Side-chain chemistry of a nanobody against a LuxR family regulator

A surface that mixes charged and greasy groups poses a double problem: a binder must cover the nonpolar patches without stranding the charges beside them. The target here, a LuxR family transcriptional regulator from Mesorhizobium, offers such a site, where a loop and adjoining helices present arginines and a glutamate near methionine and phenylalanine. All structures and binding outcomes below are computed predictions, and none has been measured.

Target sequence: MAGLALTERLMTLTAPPPTATVRLTARERDSLALVAEGKTDWEISVILGIAEATVRFHVDNARRMLGAVNRAQAVARLVNQRLI

Starting nanobody: DVQLVESGGGLVQAGGSLRVSCAASGRTLSTYTMGWFRQAPGKEREFVAAIRWSDGTTYYADSVKGRFTISRDSAKNTVYLQMNSLKPEDTAVYYCAATLAPFPGVIADEDSYRYWGQGTQVTVSS

Computed backbone of the complex, before any changes:
Amino acid sequence: MAGLALTERLMTLTAPPPTATVRLTARERDSLALVAEGKTDWEISVILGIAEATVRFHVDNARRMLGAVNRAQAVARLVNQRLI
Amino acid sequence: DVQLVESGGGLVQAGGSLRVSCAASGRTLSTYTMGWFRQAPGKEREFVAAIRWSDGTTYYADSVKGRFTISRDSAKNTVYLQMNSLKPEDTAVYYCAATLAPFPGVIADEDSYRYWGQGTQVTVSS
Repeated sequence: MAGLALTERLMTLTAPPPTATVRLTARERDSLALVAEGKTDWEISVILGIAEATVRFHVDNARRMLGAVNRAQAVARLVNQRLI
Repeated sequence: DVQLVESGGGLVQAGGSLRVSCAASGRTLSTYTMGWFRQAPGKEREFVAAIRWSDGTTYYADSVKGRFTISRDSAKNTVYLQMNSLKPEDTAVYYCAATLAPFPGVIADEDSYRYWGQGTQVTVSS
């Protein structure tokens, strides 16, 4: 249910491909993808079967790896990189 | 970016010992936890052991406690897994991995690891 299938469903918005690849873990990618779907950290924790604090940890790490200053920017960058 | 290269795998008789190594390059490991996972044919990959680079804290799967020891050498950017009292059930490809995961609850979760080596085969004959 979770994992790469969720991230593939979010690969639809247009952007020029970046030349550098940001390496996210499967947890980071899945957590941030669910943020992009409008899920709360609690909802994500239930979907993924992990603690809510662990969700926040993964979202924050994904944000840092994407160079984003907040979650909204992280989602935007995730979407842009995935459309190439 | 971090690159991980495992070495030291091979064939060993049950009851024997083997040490596998994971050399890291690309950046410093000071904020990382380094882990070993293994995958036997037809089975899901499973956690074996991990070491937090900053303070040397170690974690072990119950199946290897008392037999395996994980350690690090900061000068060589290398993690070791000393495997003693080997059993045929320990036969697997052993993968080195790295994560920025300070929580004990994520240490055994392979999906939380960012960088992976290509693996080294360990075969334990009966």

Residues are numbered sequentially along each chain, not by an antibody convention. The nanobody initially meets the target through its CDR3 loop, where all edited positions lie unless stated otherwise. Each step modifies the best design so far and is compared with it, and only improvements are carried forward.

1. The first edit, Y113L, replaces a tyrosine that only grazes target T25. The Y113L form is predicted to grip the target less tightly. Leucine grazes T25 too, and binder S112 gains a hydrogen bond to target H58. These contacts do not explain the decline; the tyrosine may help shape the loop.

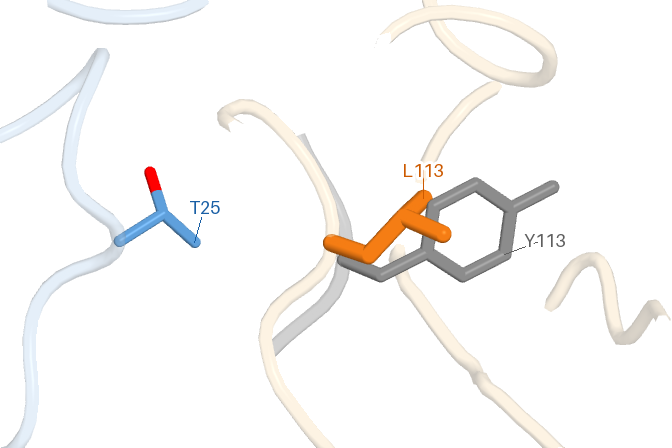
Y113L beside target T25, with the old side chain in gray, the new one in orange and target residues in blue. These views use one predicted model apiece and draw its polar contacts as dashes; the text counts only contacts that most of the models share.

2. P102L, D109R and R114S are made together. P102 rests on target F57, and D109 forms a salt bridge with target R27. R114 pairs with target E28, hydrogen-bonds to the R23 backbone and lies against R23, T25 and M65. According to the prediction, the edits make the binder far worse at holding the target. It can no longer be placed with confidence. Removing the partners of R27 and E28 is a plausible cause, though no edit is isolated.

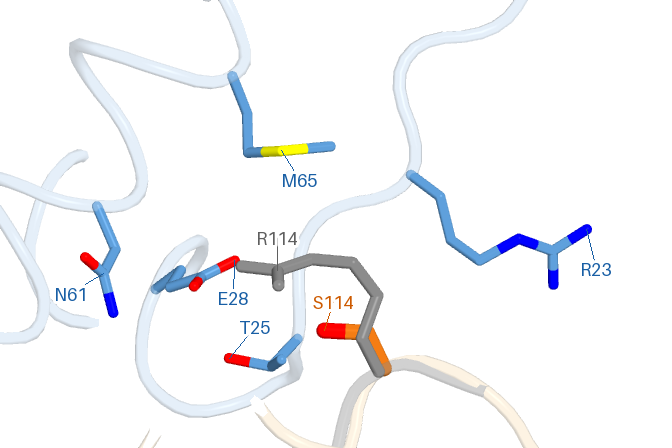
R114S, overlaid on the earlier design's pose, with target R23, T25, E28, N61 and M65.

3. The binder receives S112T, at a serine that brushes target T25, R27 and H58. The computed outcome for binding is a decline. The binding arrangement becomes uncertain, so any reason is tentative: threonine's extra methyl may crowd the loop.

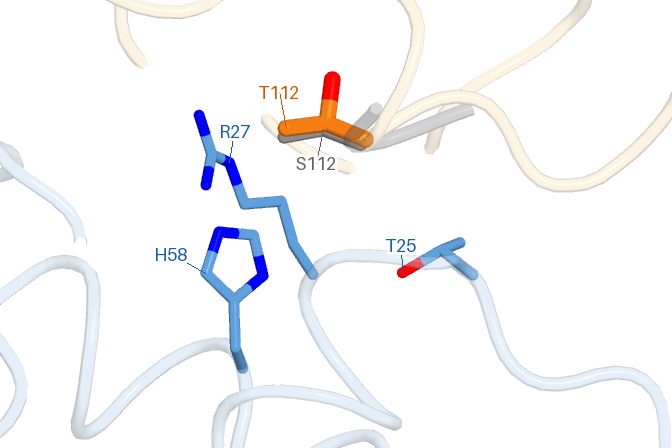
S112T with target T25, R27 and H58.

4. A101Y enlarges an alanine at the edge of target F57, while R114T removes the arginine paired with target E28. This form is expected to grip much less tightly. No reliable complex emerges. Threonine cannot reproduce the arginine's reach or charge, but the bulky tyrosine could also be responsible.

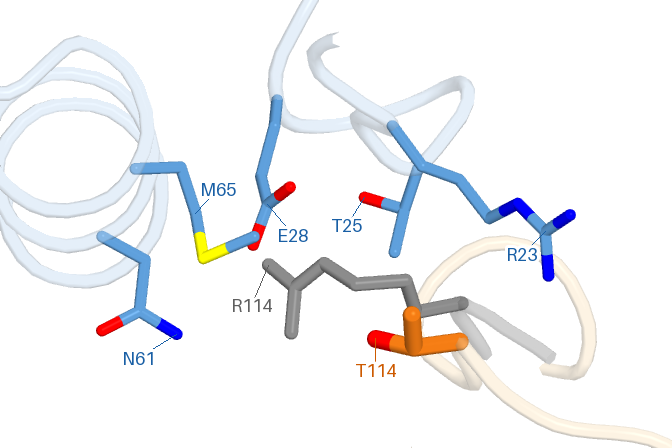
R114T with target R23, T25, E28, N61 and M65.

5. V106P, D111V and R114E come together. V106 lightly touches target T54 and H58, D111 lies against target A26 and R27 with backbone-to-backbone hydrogen bonds, and R114 pairs with E28. In the prediction, the edits leave the binder much worse at holding on. Its position is unresolved. Glutamate would likely repel E28, and the other edits may distort the loop.

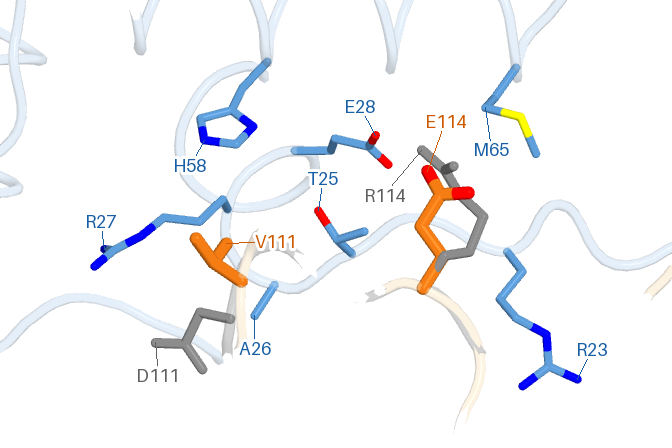
R114E and D111V, overlaid on the earlier design's pose, with target R23, T25, A26, R27, E28, H58 and M65.

6. D111L alone changes the aspartate lying against target A26 and R27. The predicted outcome for binding is an improvement. Leucine keeps the same neighbours and backbone hydrogen bonds. Its nonpolar side chain probably suits the alanine's methyl and the arginine's hydrocarbon stem better than a carboxylate does. D111L is carried forward.

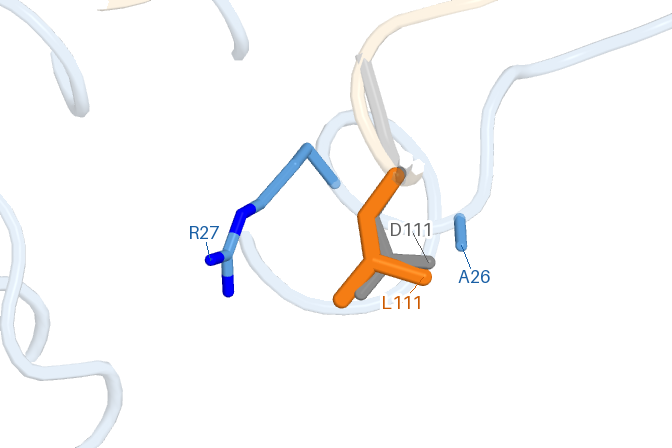
D111L with target A26 and R27.

7. A101V, L111Y and Y115W enlarge residues that now rest on target F57, on A26 and R27, and on R23, respectively. This form is modelled to grip far less tightly. V101 only skims F57, whereas Y111 and W115 keep their predecessors' contacts. The larger groups may fit poorly, but their effects cannot be separated.

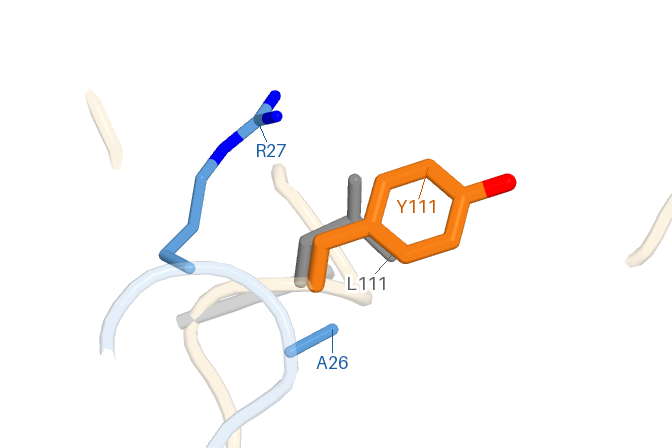
L111Y with target A26 and R27.

8. L29V alters a CDR1 residue with no lasting target contact, and P102D replaces the proline on target F57. According to the prediction, the pair makes the binder better at holding the target. Neither new residue touches it consistently, so the contacts leave the gain unexplained, though the proline is evidently dispensable. Both edits are kept.

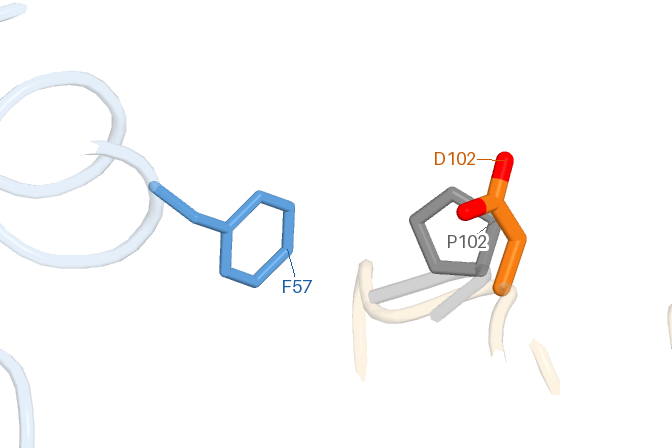
P102D with target F57.

9. The edits are R27K, A101V and Y115G. The binder's own R27, in CDR1, has no stable target contact, while A101 sits on target F57 and Y115 on target R23. Predicted binding declines. K27 remains uninvolved, V101 moves to target H58, and binder L100 reaches target N61. Target R23 loses its contacts with position 115 and binder R114's packing, along with a salt bridge from binder D1, which may account for the result.

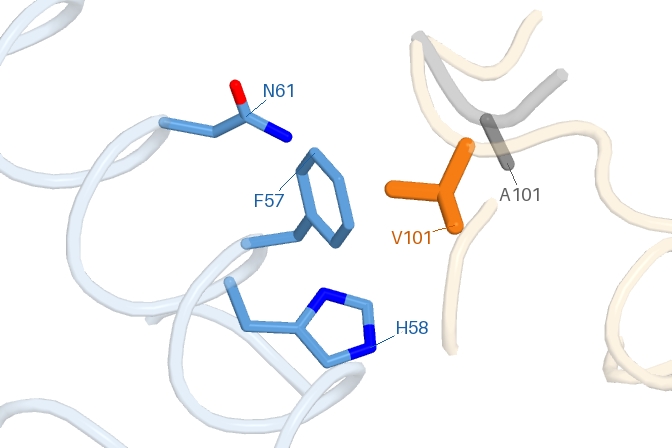
A101V with target F57, H58 and N61, the old binder overlaid on the new pose.

10. L111D returns aspartate to the position against target A26 and R27. The L111D form is predicted to grip less tightly. The backbone hydrogen bonds and neighbours persist, supporting the inference from step 6 that nonpolar character matters here, despite the nearby positive charge.

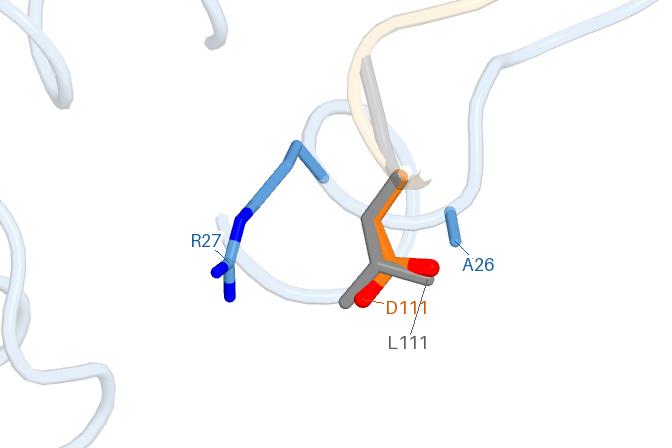
L111D with target A26 and R27.

11. R27A shortens the binder's uninvolved CDR1 arginine, and V106L lengthens a valine now resting on target T54. By the prediction, the pair makes the binder worse at holding the target. L106 reaches both T54 and F57, and L100 meets target N61, but A101 loses F57. Leucine may displace its neighbour, although R27A could act indirectly.

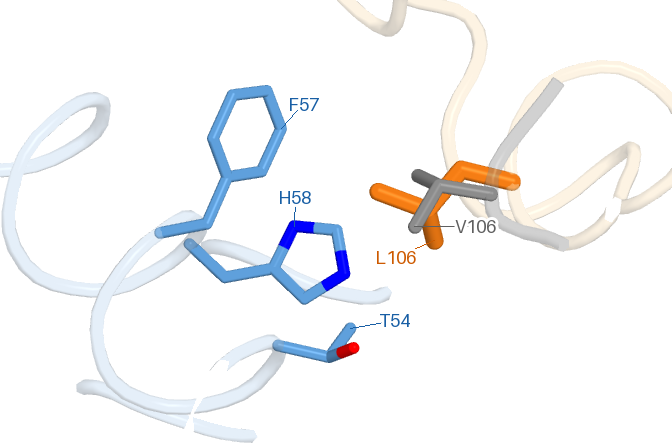
V106L with target T54, F57 and H58.

12. D55G is made in CDR2, at a residue with no regular target contact. The computed outcome for binding is essentially no change. Glycine also stays clear of the target, and L100 settles against target N61 without evident benefit. The edit is set aside.

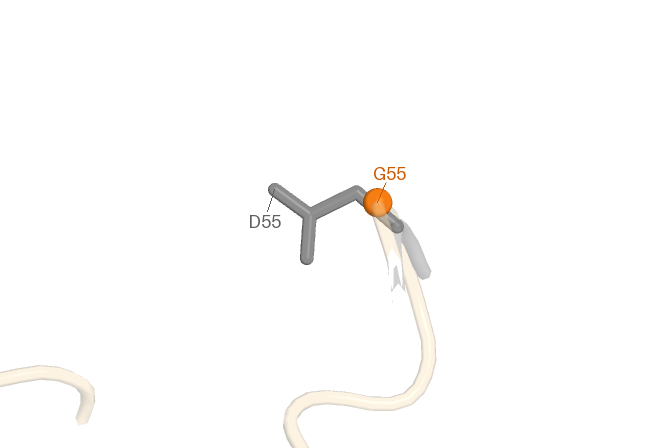
D55G, with no target residue near enough to draw.

13. F103M, L111Y and Y115W replace residues lying on target F57, on A26 and R27, and on R23, respectively. This form is expected to grip far less tightly. M103 spreads over target A53, T54 and F57, binder S112 hydrogen-bonds to H58, and the other positions keep their contacts. The L111Y and Y115W pairing, shared with step 7, is suspect, but neither is tested alone.

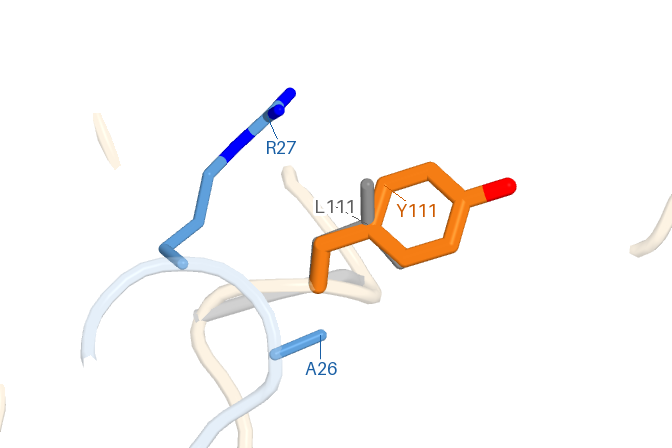
L111Y with target A26 and R27.

14. R52K exchanges a CDR2 arginine that has no persistent target contact. According to the prediction, the binder is no better or worse at holding the target. Lysine preserves the charge and likewise stays off the interface, which probably explains the indifference. The edit is not kept.

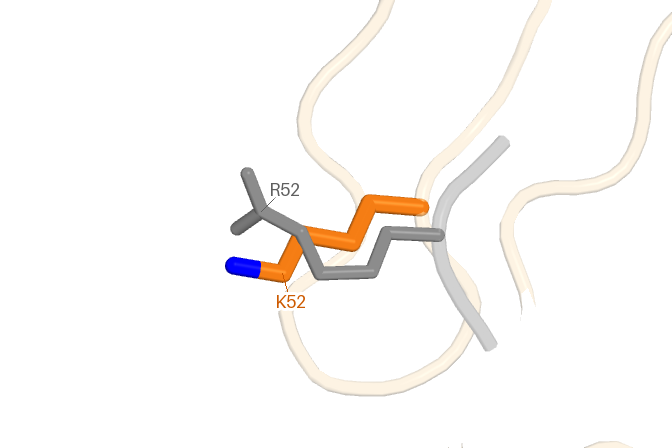
R52K, with no target residue near enough to draw.

15. M34I in CDR1, D55G in CDR2 and I107V in CDR3 alter residues without lasting target contacts. The predicted outcome for binding is an improvement. The new residues also stay off the target, while L100 meets target N61 and binder D1 loses its salt bridge to target R23. D55G alone was neutral, so M34I or I107V presumably contributes, perhaps by adjusting the loop's support. All three edits are carried forward.

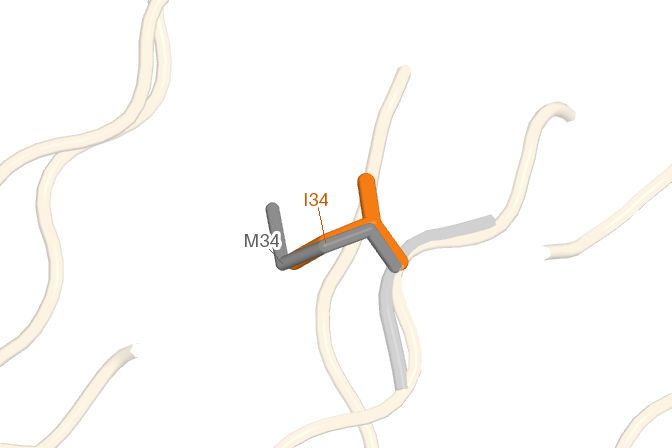
M34I, with no target residue near enough to draw.

16. L100Y replaces the leucine now lying against target N61. The L100Y form is predicted to grip less tightly. Tyrosine makes only glancing contact with target F57, N61 and M65, suggesting that its rigid ring seats less snugly.

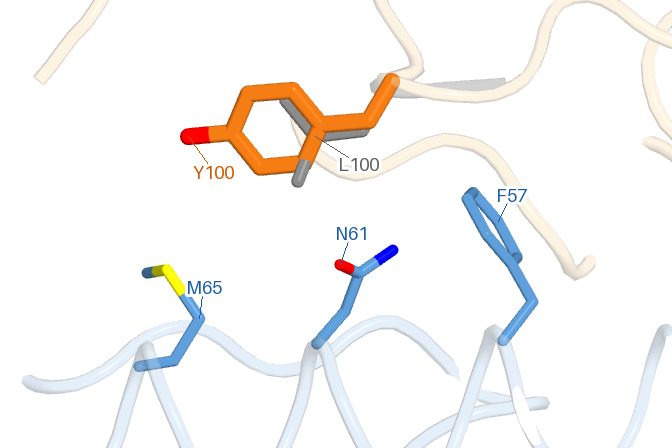
L100Y with target F57, N61 and M65.

17. L111I and Y115I change the residues against target A26 and R27, and against R23. In the prediction, they make the binder far worse at holding the target. No dependable placement is found. Branching near the backbone may disturb the hydrogen bonds at 111, or the ring at 115 may be missed.

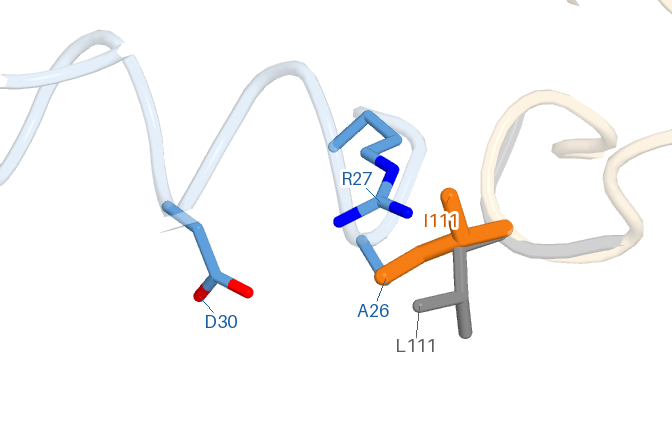
L111I, overlaid on the earlier design's pose, with target A26, R27 and D30.

18. L111A trims the leucine that covers target A26 and R27. The computed outcome for binding is a decline. Alanine retains the backbone hydrogen bonds and touches R27, but no longer nestles against A26. A nonpolar group here apparently also needs enough reach.

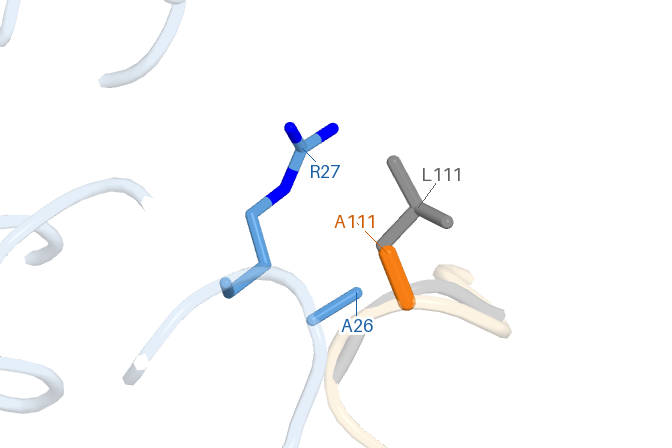
L111A with target A26 and R27.

19. L100R and R114L swap residue types between the position against target N61 and the one pairing with E28 beside R23, T25 and M65. This form is predicted to grip much less tightly. R100 takes over the E28 salt bridge, the hydrogen bond to the R23 backbone and the M65 contact. L114 lies along target R23, L24 and T25, its backbone hydrogen-bonded to R23, and binder V106 reaches F57. Similar contacts made from another position seem not to suffice, perhaps because their geometry is poorer.

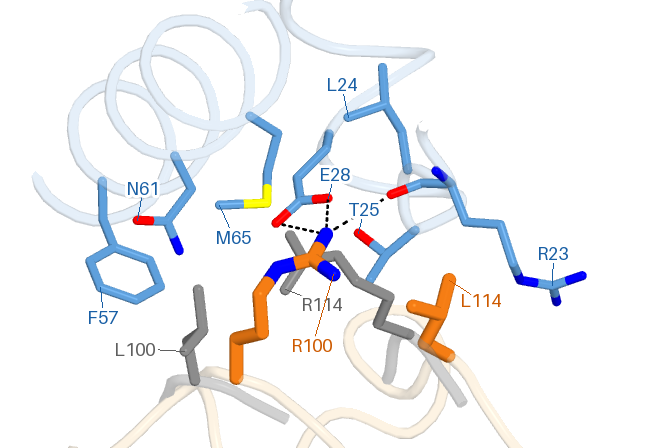
R114L and L100R with target R23, L24, T25, E28, F57, N61 and M65.

The best design overall is that of step 15, carrying L29V, M34I, D55G, P102D, I107V and D111L. It is predicted to bind far better than the starting nanobody, with a confidently modelled interface.

Final nanobody: DVQLVESGGGLVQAGGSLRVSCAASGRTVSTYTIGWFRQAPGKEREFVAAIRWSGGTTYYADSVKGRFTISRDSAKNTVYLQMNSLKPEDTAVYYCAATLADFPGVVADELSYRYWGQGTQVTVSS

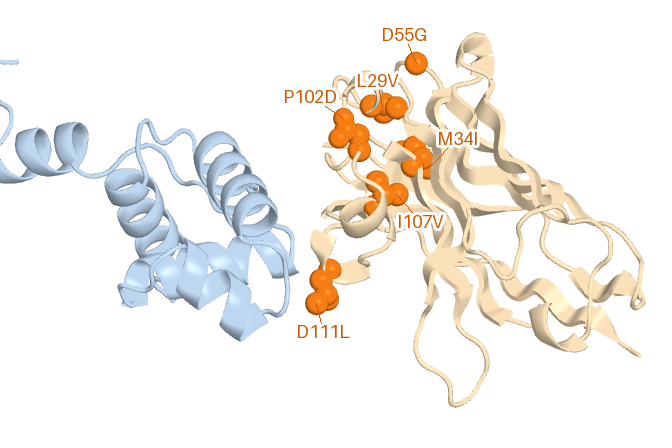
The whole final complex, with the target in pale blue, the binder in pale orange and the side chains that differ from the start as orange spheres.

Against this target, the predictions favor a CDR3 that combines paired charges with closely fitted nonpolar groups. Binder R114 meets target E28 while lying along R23, T25 and M65, and binder D109 meets target R27. Position 111 hydrogen-bonds through its backbone to target A26 and R27, and leucine is preferred there to aspartate or alanine. Binder Y115 covers target R23, while the modestly sized L100, A101 and V106 meet target N61, F57 and T54. Beside these, S112 and Y113 are preferred to the replacements tried.

The predictions disfavor tyrosine at 100, and every variant that replaces R114 or Y115, enlarges A101 or V106, or puts an aromatic or beta-branched residue at 111. Those latter warnings rest on combined edits and are less certain individually. Additional contacts do not by themselves raise predicted affinity, and residues away from the target surface can matter as well.